Designing a minibinder against a helix-turn-helix domain-containing protein

The target is a helix-turn-helix domain-containing protein from the Telluria group.

Target sequence: MEQNIPLVFGKVLRKLRLAAGLTQEELGFAADLQRKYISLLELGTQQPTLTSIVKLSVALKMRPGRILDMMDERELPAERDVGQ

Starting binder sequence: PSLYARLAERSPEMRRIWESYRRQNPGAEVEDPSVRGIFEAFIQRARERPSPEADALVAAYERAKRELQ

Structure prediction before any mutation:
């Protein structure tokens, strides 16, 4: 992971939020985080804390490790081509 | 107690969301239009995307409505 971590995390977070059909405000209440903080995370201007990653994973109903896996997947060719 | 107060009592997910909202908006009441809008958005999403968790939320919502009759 040699890339800008806040930027990669922000892109993954935005993708996950939109896939869940949540606004930033709704994700904020579901994760007990301020909407402004979620906005800064998605823009990549602030690095998430470990606590924030856990709170977001609960709100998105997924394991925290899955978010990290998706960050690694952005560094590799798109997984959608694997099809298997 | 209102529909949304009952929903927050019966759904751990909605209670957590309400508690977060109240923490971020001191003085808020569960009957505030903004809280209602958030609850209804989660319920609509649950109806559109069934799962065990979504079904539990919908069931809590329907039970709360019956209790107000």
């Amino acid at each position: 992971m040699e890339q800008n971590i806040p930027l990669v995390f922000g892109k993954v977070l935005r993708k996950l939020r939109l896939a869940a059909g949540l606004t930033q405000e709704e994700l904020g209440f579901a994760a007990d985080l301020q909407r402004k903080y979620i906005s800064l995370l998605e823009l990549g201007t602030q690095q998430p804390t470990l606590t924030s990653i856990v709170k977001l994973s609960v709100a998105l109903k997924m394991r925290p490790g899955r978010i990290l896996d998706m960050m690694d997947e952005r560094e590799l060719p798109a997984e959608r081509d694997v099809g298997q | 107690p209102s529909l949304y107060a009952r929903l927050a009592e019966r759904s751990p997910e909605m209670r957590r969301i309400w508690e977060s909202y109240r923490r971020q908006n001191p003085g808020a009441e569960v009957e505030d239009p903004s809280v209602r809008g958030i609850f209804e958005a989660f319920i609509q999403r649950a109806r559109e995307r069934p799962s065990p968790e979504a079904d539990a939320l919908v069931a809590a919502y329907e039970r709360a409505k019956r209790e107000l009759q």

Nothing described here was made or tested in a laboratory; the structures and the effects on binding are all computer predictions.

The first variant carried two edits to the starting design, S20P and F42A. S20, in the binder's second helix, hydrogen-bonded to the target's D32 and to the backbone of the target's F29, and lay against both residues. F42, in the binder's third helix, filled a patch made by the target's L22, E26 and A30. Per the model, binding after S20P and F42A moved sharply downward relative to the running best, which was still the starting design. The model could not place the variant with confidence, so no new contacts could be read. A likely reason is that proline lacks serine's hydroxyl and alanine is much smaller than phenylalanine, though the pair cannot be separated.

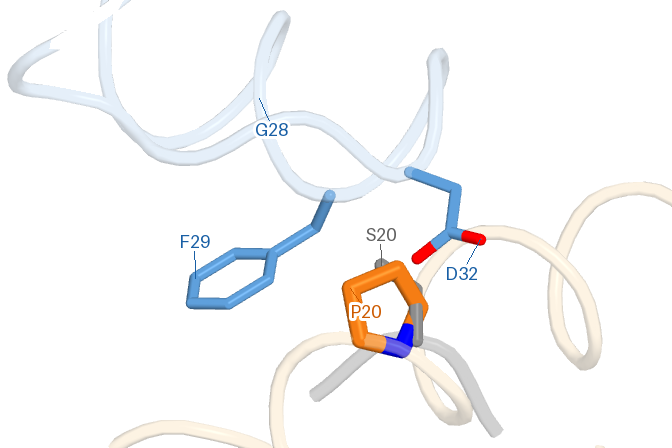
Close-up of S20P near the target's G28, F29 and D32, with the old side chain in gray, the new one in orange and the target's residues in blue. These views use one predicted model apiece and draw its polar contacts as dashes; only those that persist from model to model count as bonds in the text.

The next variant returned to the starting design and combined E13D with F42L. E13, in the binder's second helix, formed a salt bridge with the target's K61, while F42 sat against L22, E26 and A30 of the target as before. With E13D and F42L, this binder was predicted to hold the target far more loosely than the running best, so neither edit was kept. The predicted pose was too uncertain to show what D13 or L42 touched. Aspartate keeps the negative charge but is shorter, and leucine is greasy but not aromatic, so the loss may reflect reduced reach, a poorer fill, or both.

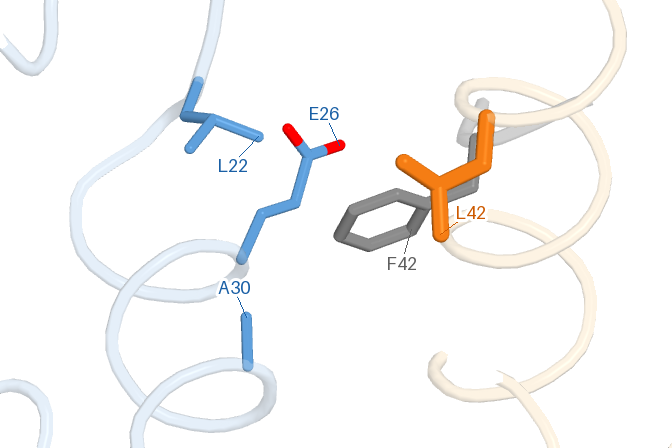
Close-up of F42L near the target's L22, E26 and A30.

R23Y and R49V came next, again on the starting design. R23, in the binder's second helix, made a salt bridge with the target's D32. R49, in a loop after the third helix, hydrogen-bonded to the backbone of the target's A19 and A20. Binding after R23Y and R49V was predicted to be much weaker, and the starting design remained the running best. No dependable contacts emerged for either new residue. Both edits removed a positive charge, and valine cannot hydrogen-bond through its side chain, which probably accounts for at least part of the drop.

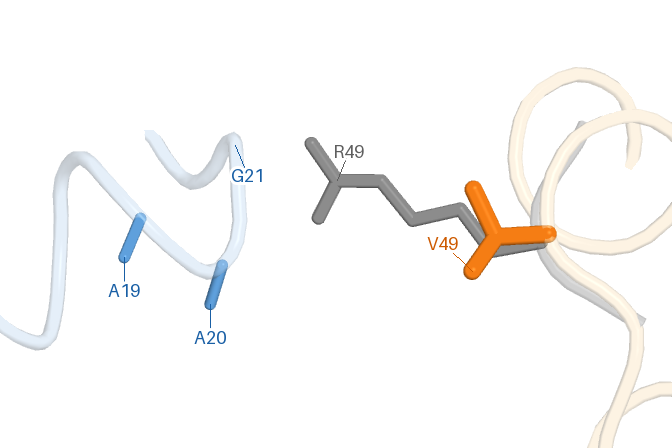
Close-up of R49V near the target's A19, A20 and G21.

Another variant paired S20P with Y21N, two neighbors in the binder's second helix. S20 had its hydrogen bonds to D32 and the backbone of F29 on the target, and Y21 lay against the same F29. Per the model, binding after S20P and Y21N fell a long way below the running best, and both edits were dropped. The placement was again unreliable, leaving the new contacts unknown. Asparagine is smaller and more polar than tyrosine, so it was probably a poorer partner for the target's aromatic F29, but S20P was present too and the blame cannot be assigned.

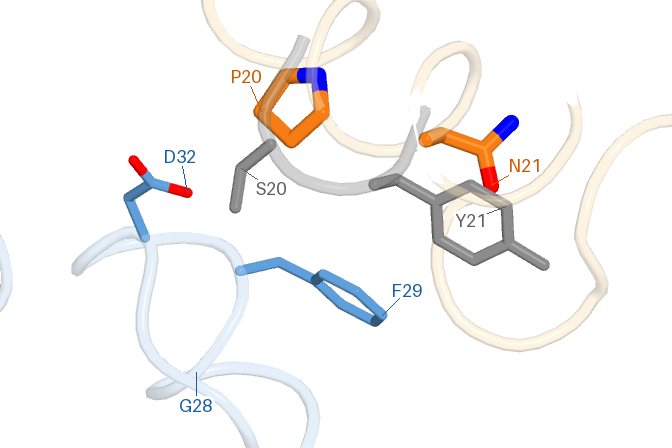
Close-up of S20P and Y21N near the target's G28, F29 and D32.

R45Y and R49A were then tried together on the starting design. R45, in the binder's third helix, hydrogen-bonded to the backbone of the target's A20 and rested on the target's L22. R49 reached the backbone of A19 and A20. With both arginines replaced, the binder was predicted to grip the target much more loosely than the running best, which did not change. The model gave no trustworthy view of Y45 or A49. The simplest inference is that two long, charged side chains serving the same stretch of the target were lost at once.

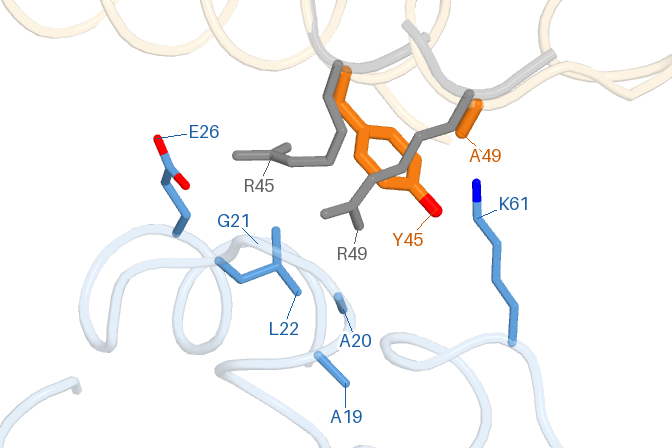
Close-up of R45Y and R49A near the target's A19, A20, G21, L22, E26 and K61.

The following variant joined E13D to R45A. In the running best, E13 paired with the target's K61, and R45 bonded to the backbone of A20 and covered L22. Binding after E13D and R45A was predicted to be far weaker, so the starting design was retained. Where D13 and A45 ended up could not be told. Alanine has neither the length nor the charge of arginine, and the shorter aspartate may have served K61 less well; either edit could have done the damage.

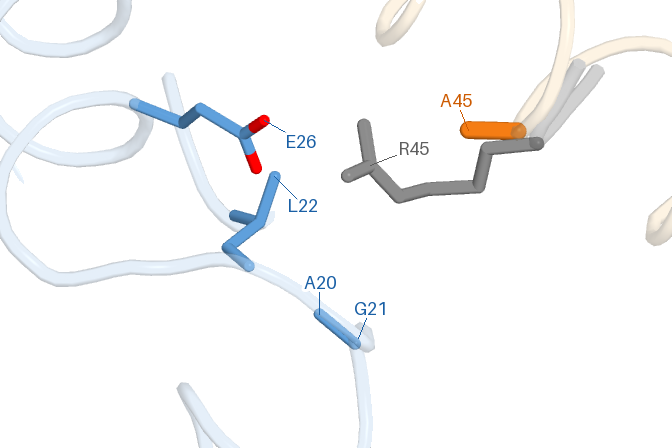
Close-up of R45A near the target's A20, G21, L22 and E26.

S20Q and R49Y followed. S20 was the small polar residue bonded to D32 and the backbone of F29 on the target, and R49 was the loop arginine bonded to the backbone of A19 and A20. Per the model, binding after S20Q and R49Y dropped steeply against the running best, and neither edit was carried forward. The variant had no reliable pose from which to read contacts. Both new residues can still hydrogen-bond, so polarity alone was evidently not enough; glutamine's greater size and the loss of arginine's charge are plausible causes.

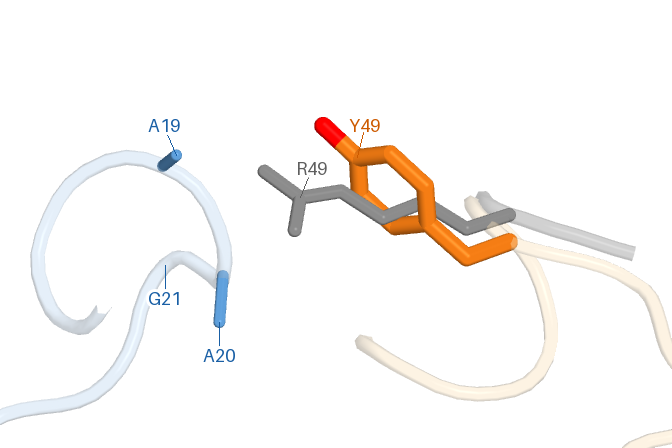
Close-up of R49Y near the target's A19, A20 and G21.

Next, F42A was combined with R49T on the starting design. F42 covered L22, E26 and A30 of the target, and R49 held the backbone of A19 and A20. The binder with F42A and R49T was modelled as binding the target far more loosely than the running best, which stayed in place. The contacts of A42 and T49 were left unresolved. Alanine gives up most of phenylalanine's greasy surface, and threonine is short and uncharged, so both positions probably lost something.

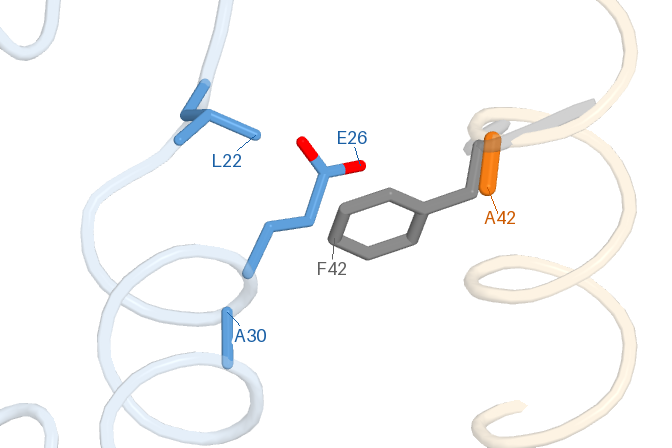
Close-up of F42A near the target's L22, E26 and A30.

S20G was then paired with N25Q. S20 made its usual bonds to the target's D32 and F29 backbone, whereas N25, in the loop after the binder's second helix, only grazed F29. Binding after S20G and N25Q was predicted to be much weaker, and both edits were set aside. No firm contacts could be assigned to G20 or Q25. Glycine has no side chain with which to replace serine's bonds, which is the more obvious loss, though N25Q was not tested apart from it.

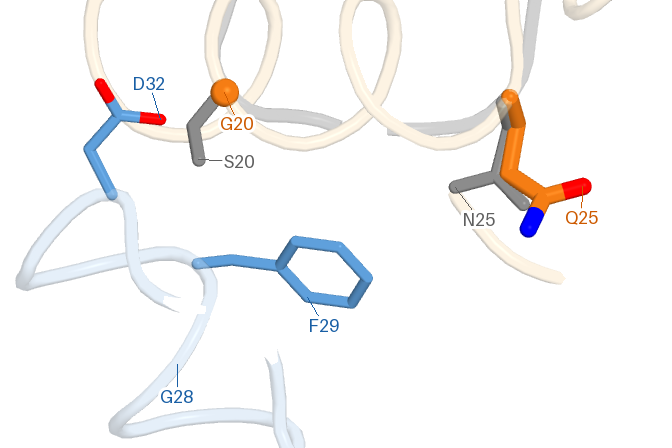
Close-up of S20G and N25Q near the target's G28, F29 and D32.

S20G appeared again, this time with R45K. S20 touched F29 and D32 of the target, and R45 bonded to the backbone of A20 while lying on L22. Per the model, binding after S20G and R45K went strongly downward relative to the running best, still the starting design. The prediction did not fix the new side chains against the target with any certainty. Lysine preserves the positive charge of arginine but offers fewer hydrogen bonds, while glycine again lacks the hydroxyl, so either change might have contributed.

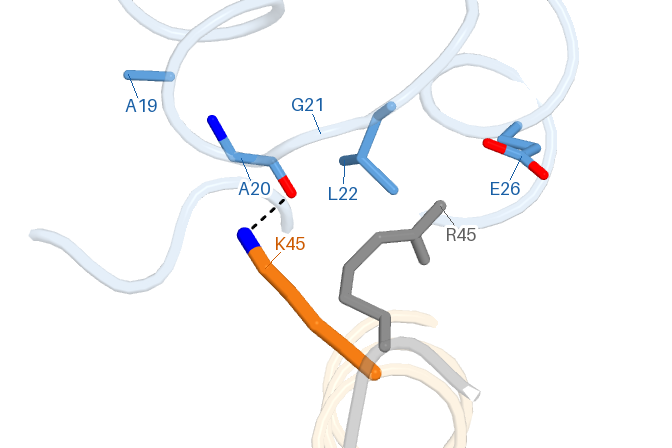
Close-up of R45K near the target's A19, A20, G21, L22 and E26.

The next variant carried S20T and E53D. S20 had the same bonds to the target's D32 and F29 backbone, and E53, in the binder's fourth helix, came only lightly into contact with the target's K61. With S20T and E53D, the binder was predicted to hold on far less tightly than the running best, and it was not adopted. Its new contacts could not be determined. Threonine retains a hydroxyl but adds bulk, so position 20 may have been short of room; E53D shortened an acidic side chain that had little contact to lose.

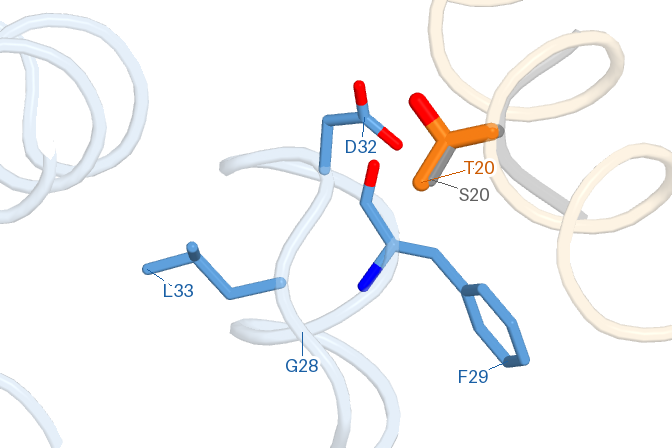
Close-up of S20T near the target's G28, F29, D32 and L33.

Y21L and A41L were introduced together on the starting design. Y21, in the binder's second helix, lay on the target's F29. A41, in the third helix, made slight contact with the target's E26. Binding after Y21L and A41L was predicted to be much weaker, leaving the running best unchanged. The model was not sure enough of the complex to show either leucine's surroundings. Leucine lacks tyrosine's aromatic ring at position 21, and at position 41 it put a large greasy group near a charged glutamate; both are reasonable suspects.

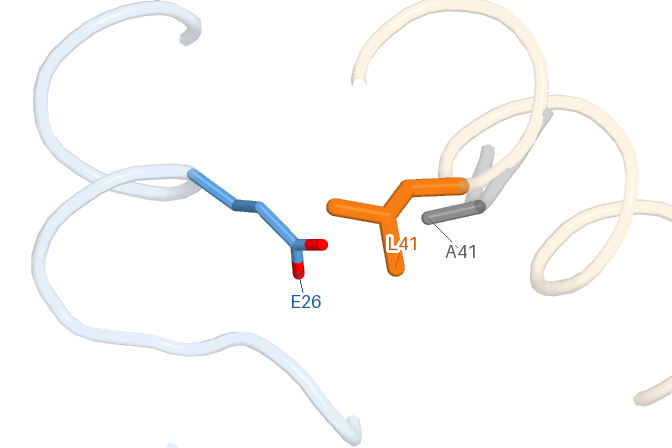
Close-up of A41L near the target's E26.

I38L and L68A came next. I38, in the binder's third helix, rested on the target's F29, while L68, near the end of the fourth helix, had no steady contact with the target. Per the model, binding after I38L and L68A moved upward relative to the running best, so both edits were carried forward. L38 still lay on F29 and now also touched the target's E26, and the binder's R45 gained contact with the target's G21. Leucine, the same size as isoleucine but differently branched, may have fitted this surface better. A68 still made no steady contact, so the structure does not show what L68A contributed.

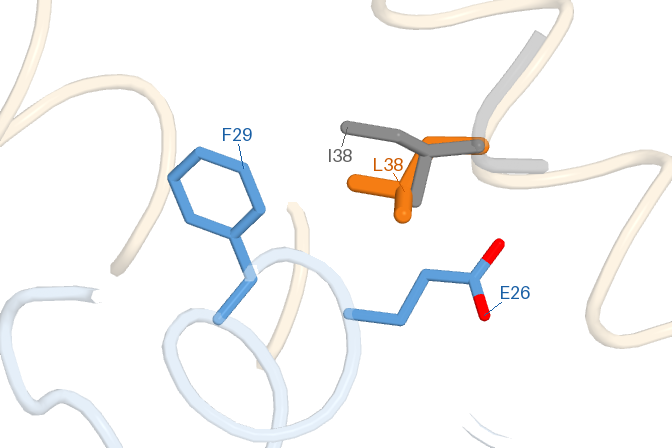
Close-up of I38L near the target's E26 and F29.

Starting from this new running best, the next variant added A8V and E13L. A8, in the binder's first helix, had no steady contact with the target, and E13 kept its salt bridge with the target's K61. The binder with A8V and E13L was predicted to bind the target far more loosely than the running best, and both edits were discarded. No reliable contacts were available for V8 or L13. Leucine has no charge to offer K61, which is a likely part of the loss, while the contacts say nothing about A8V.

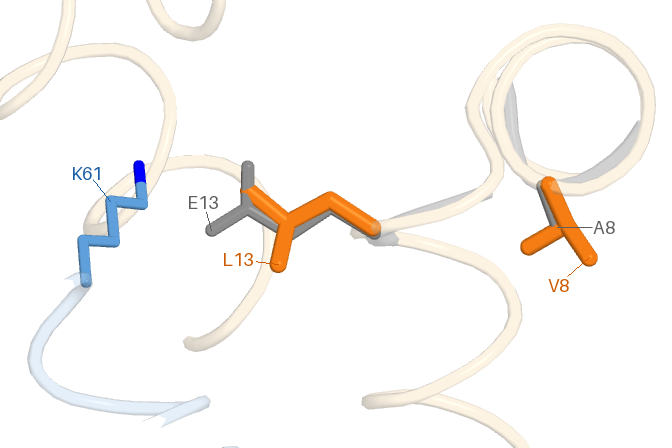
Close-up of E13L and A8V near the target's K61.

N25Q and E53L were tried on the same running best. N25 just brushed the target's F29, and E53 had only marginal contact with K61. Binding after N25Q and E53L was predicted to be much weaker, so the design with L38 and A68 was kept. The pose was too doubtful to reveal new contacts. Since the old residues touched so little, the contacts do not really explain a loss this large; removing E53's negative charge near K61 is one possibility.

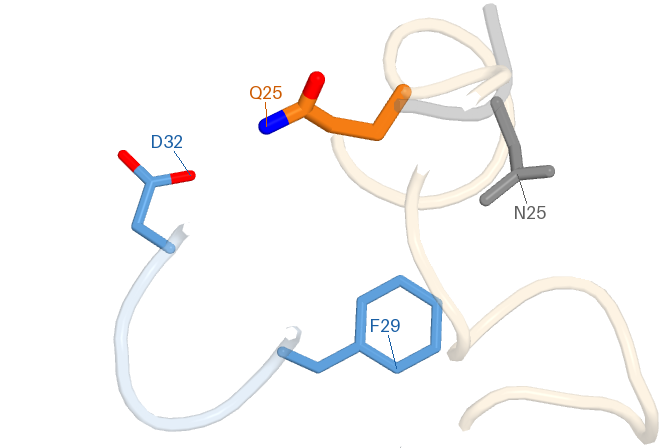
Close-up of N25Q near the target's F29 and D32.

Another variant combined S20F with R49M. S20 still bonded to D32 and the backbone of F29 on the target. R49 now bonded to the backbone of A19 and rested on A20. Per the model, binding after S20F and R49M shifted far downward relative to the running best, and neither edit was retained. Neither new side chain could be located with confidence. Phenylalanine is large and cannot make serine's hydrogen bonds, and methionine has length but no charge, so both edits plausibly hurt.

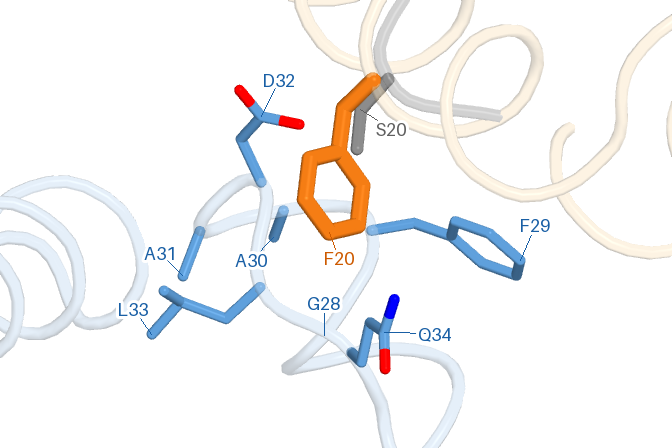
Close-up of S20F near the target's G28, F29, A30, A31, D32, L33 and Q34.

G37K and A41S were then made together, both in the binder's third helix. G37 had no steady contact with the target, and A41 made only slight contact with the target's E26. With G37K and A41S, the binder was predicted to hold the target more tightly than the running best, and the pair was carried forward alongside I38L and L68A. S41 now hydrogen-bonded to E26, a sensible match between a small polar residue and a charged one. K37 made no steady contact, so its share in the gain remains unclear.

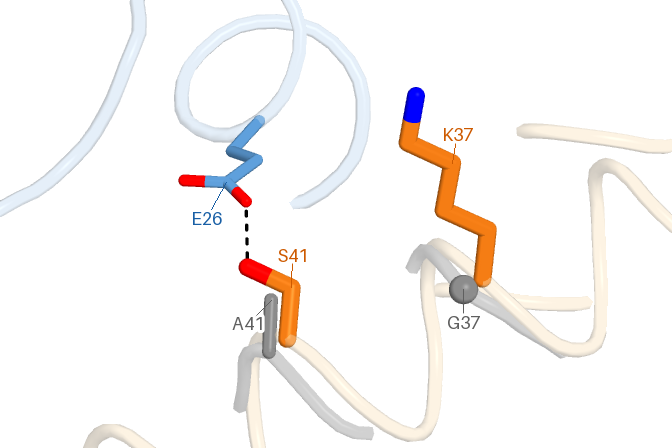
Close-up of A41S and G37K near the target's E26.

E13N and L38K were applied to this updated design. E13 formed its salt bridge with the target's K61, and L38 lay on the target's F29. Binding after E13N and L38K was predicted to be much weaker, so the running best stood. The new contacts could not be read from the uncertain pose. Asparagine is polar but uncharged, and lysine set a charge where a greasy side chain had met an aromatic one; each is a plausible source of the loss.

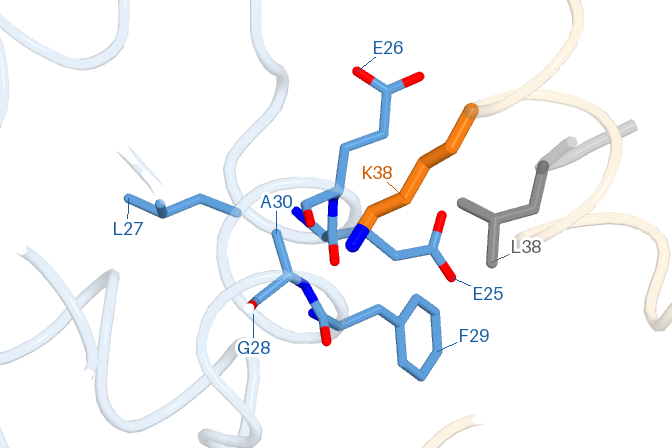
Close-up of L38K near the target's E25, E26, L27, G28, F29 and A30.

The best design overall was therefore the starting binder with I38L, L68A, G37K and A41S, and its binding was predicted to be far stronger than that of the start.

Final binder sequence: PSLYARLAERSPEMRRIWESYRRQNPGAEVEDPSVRKLFESFIQRARERPSPEADALVAAYERAKREAQ

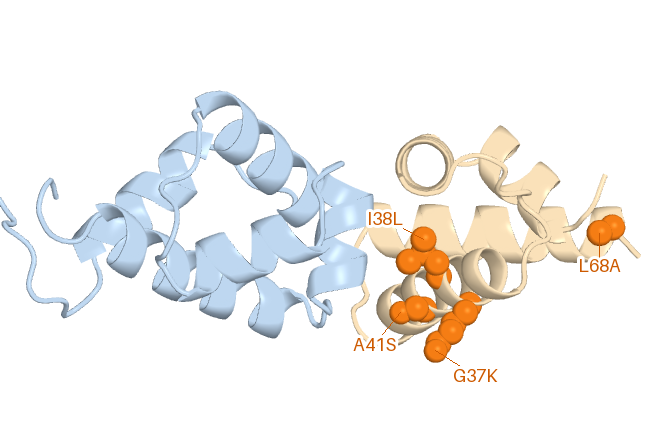
The whole final complex, with the target in pale blue, the binder in pale orange and the side chains that differ from the start as orange spheres.

Every variant changed two residues at once, so these lessons are what the predictions favor, not proven effects of single edits. The target's F29 is the center of the site, and the binder met it with Y21 and L38, together with I17, which was never varied. The predictions favor an aromatic residue at 21, where asparagine and leucine both came in losing pairs, and a greasy one at 38, where leucine came in a gaining pair and lysine in a losing one. At 42, phenylalanine against L22, E26 and A30 looks worth keeping, since alanine and leucine both appeared only in weaker variants.

Position 20 seems to want serine itself, small and able to hydrogen-bond to D32 and the backbone of F29. Proline, glycine, threonine, glutamine and phenylalanine all accompanied large predicted losses. Charge matters around the edges. Glutamate at 13 suits K61, and neither the shorter aspartate nor an uncharged residue was seen to replace it. Arginine at 23 suits D32, though only tyrosine was tried there. Arginines at 45 and 49 serve the A19 to L22 stretch, and in the final model R45 also formed a salt bridge with E26; even lysine at 45 came in a losing pair. At 41, a small polar serine facing E26 is favored over a bulky leucine.

What to avoid, then, is trimming the arginines, shrinking F42, adding bulk at 20 or burying a charge against F29. Positions with little contact deserve caution as well: edits at 25 and 53 appeared only in weaker variants, while those at 37 and 68 came with gains that the contacts do not explain.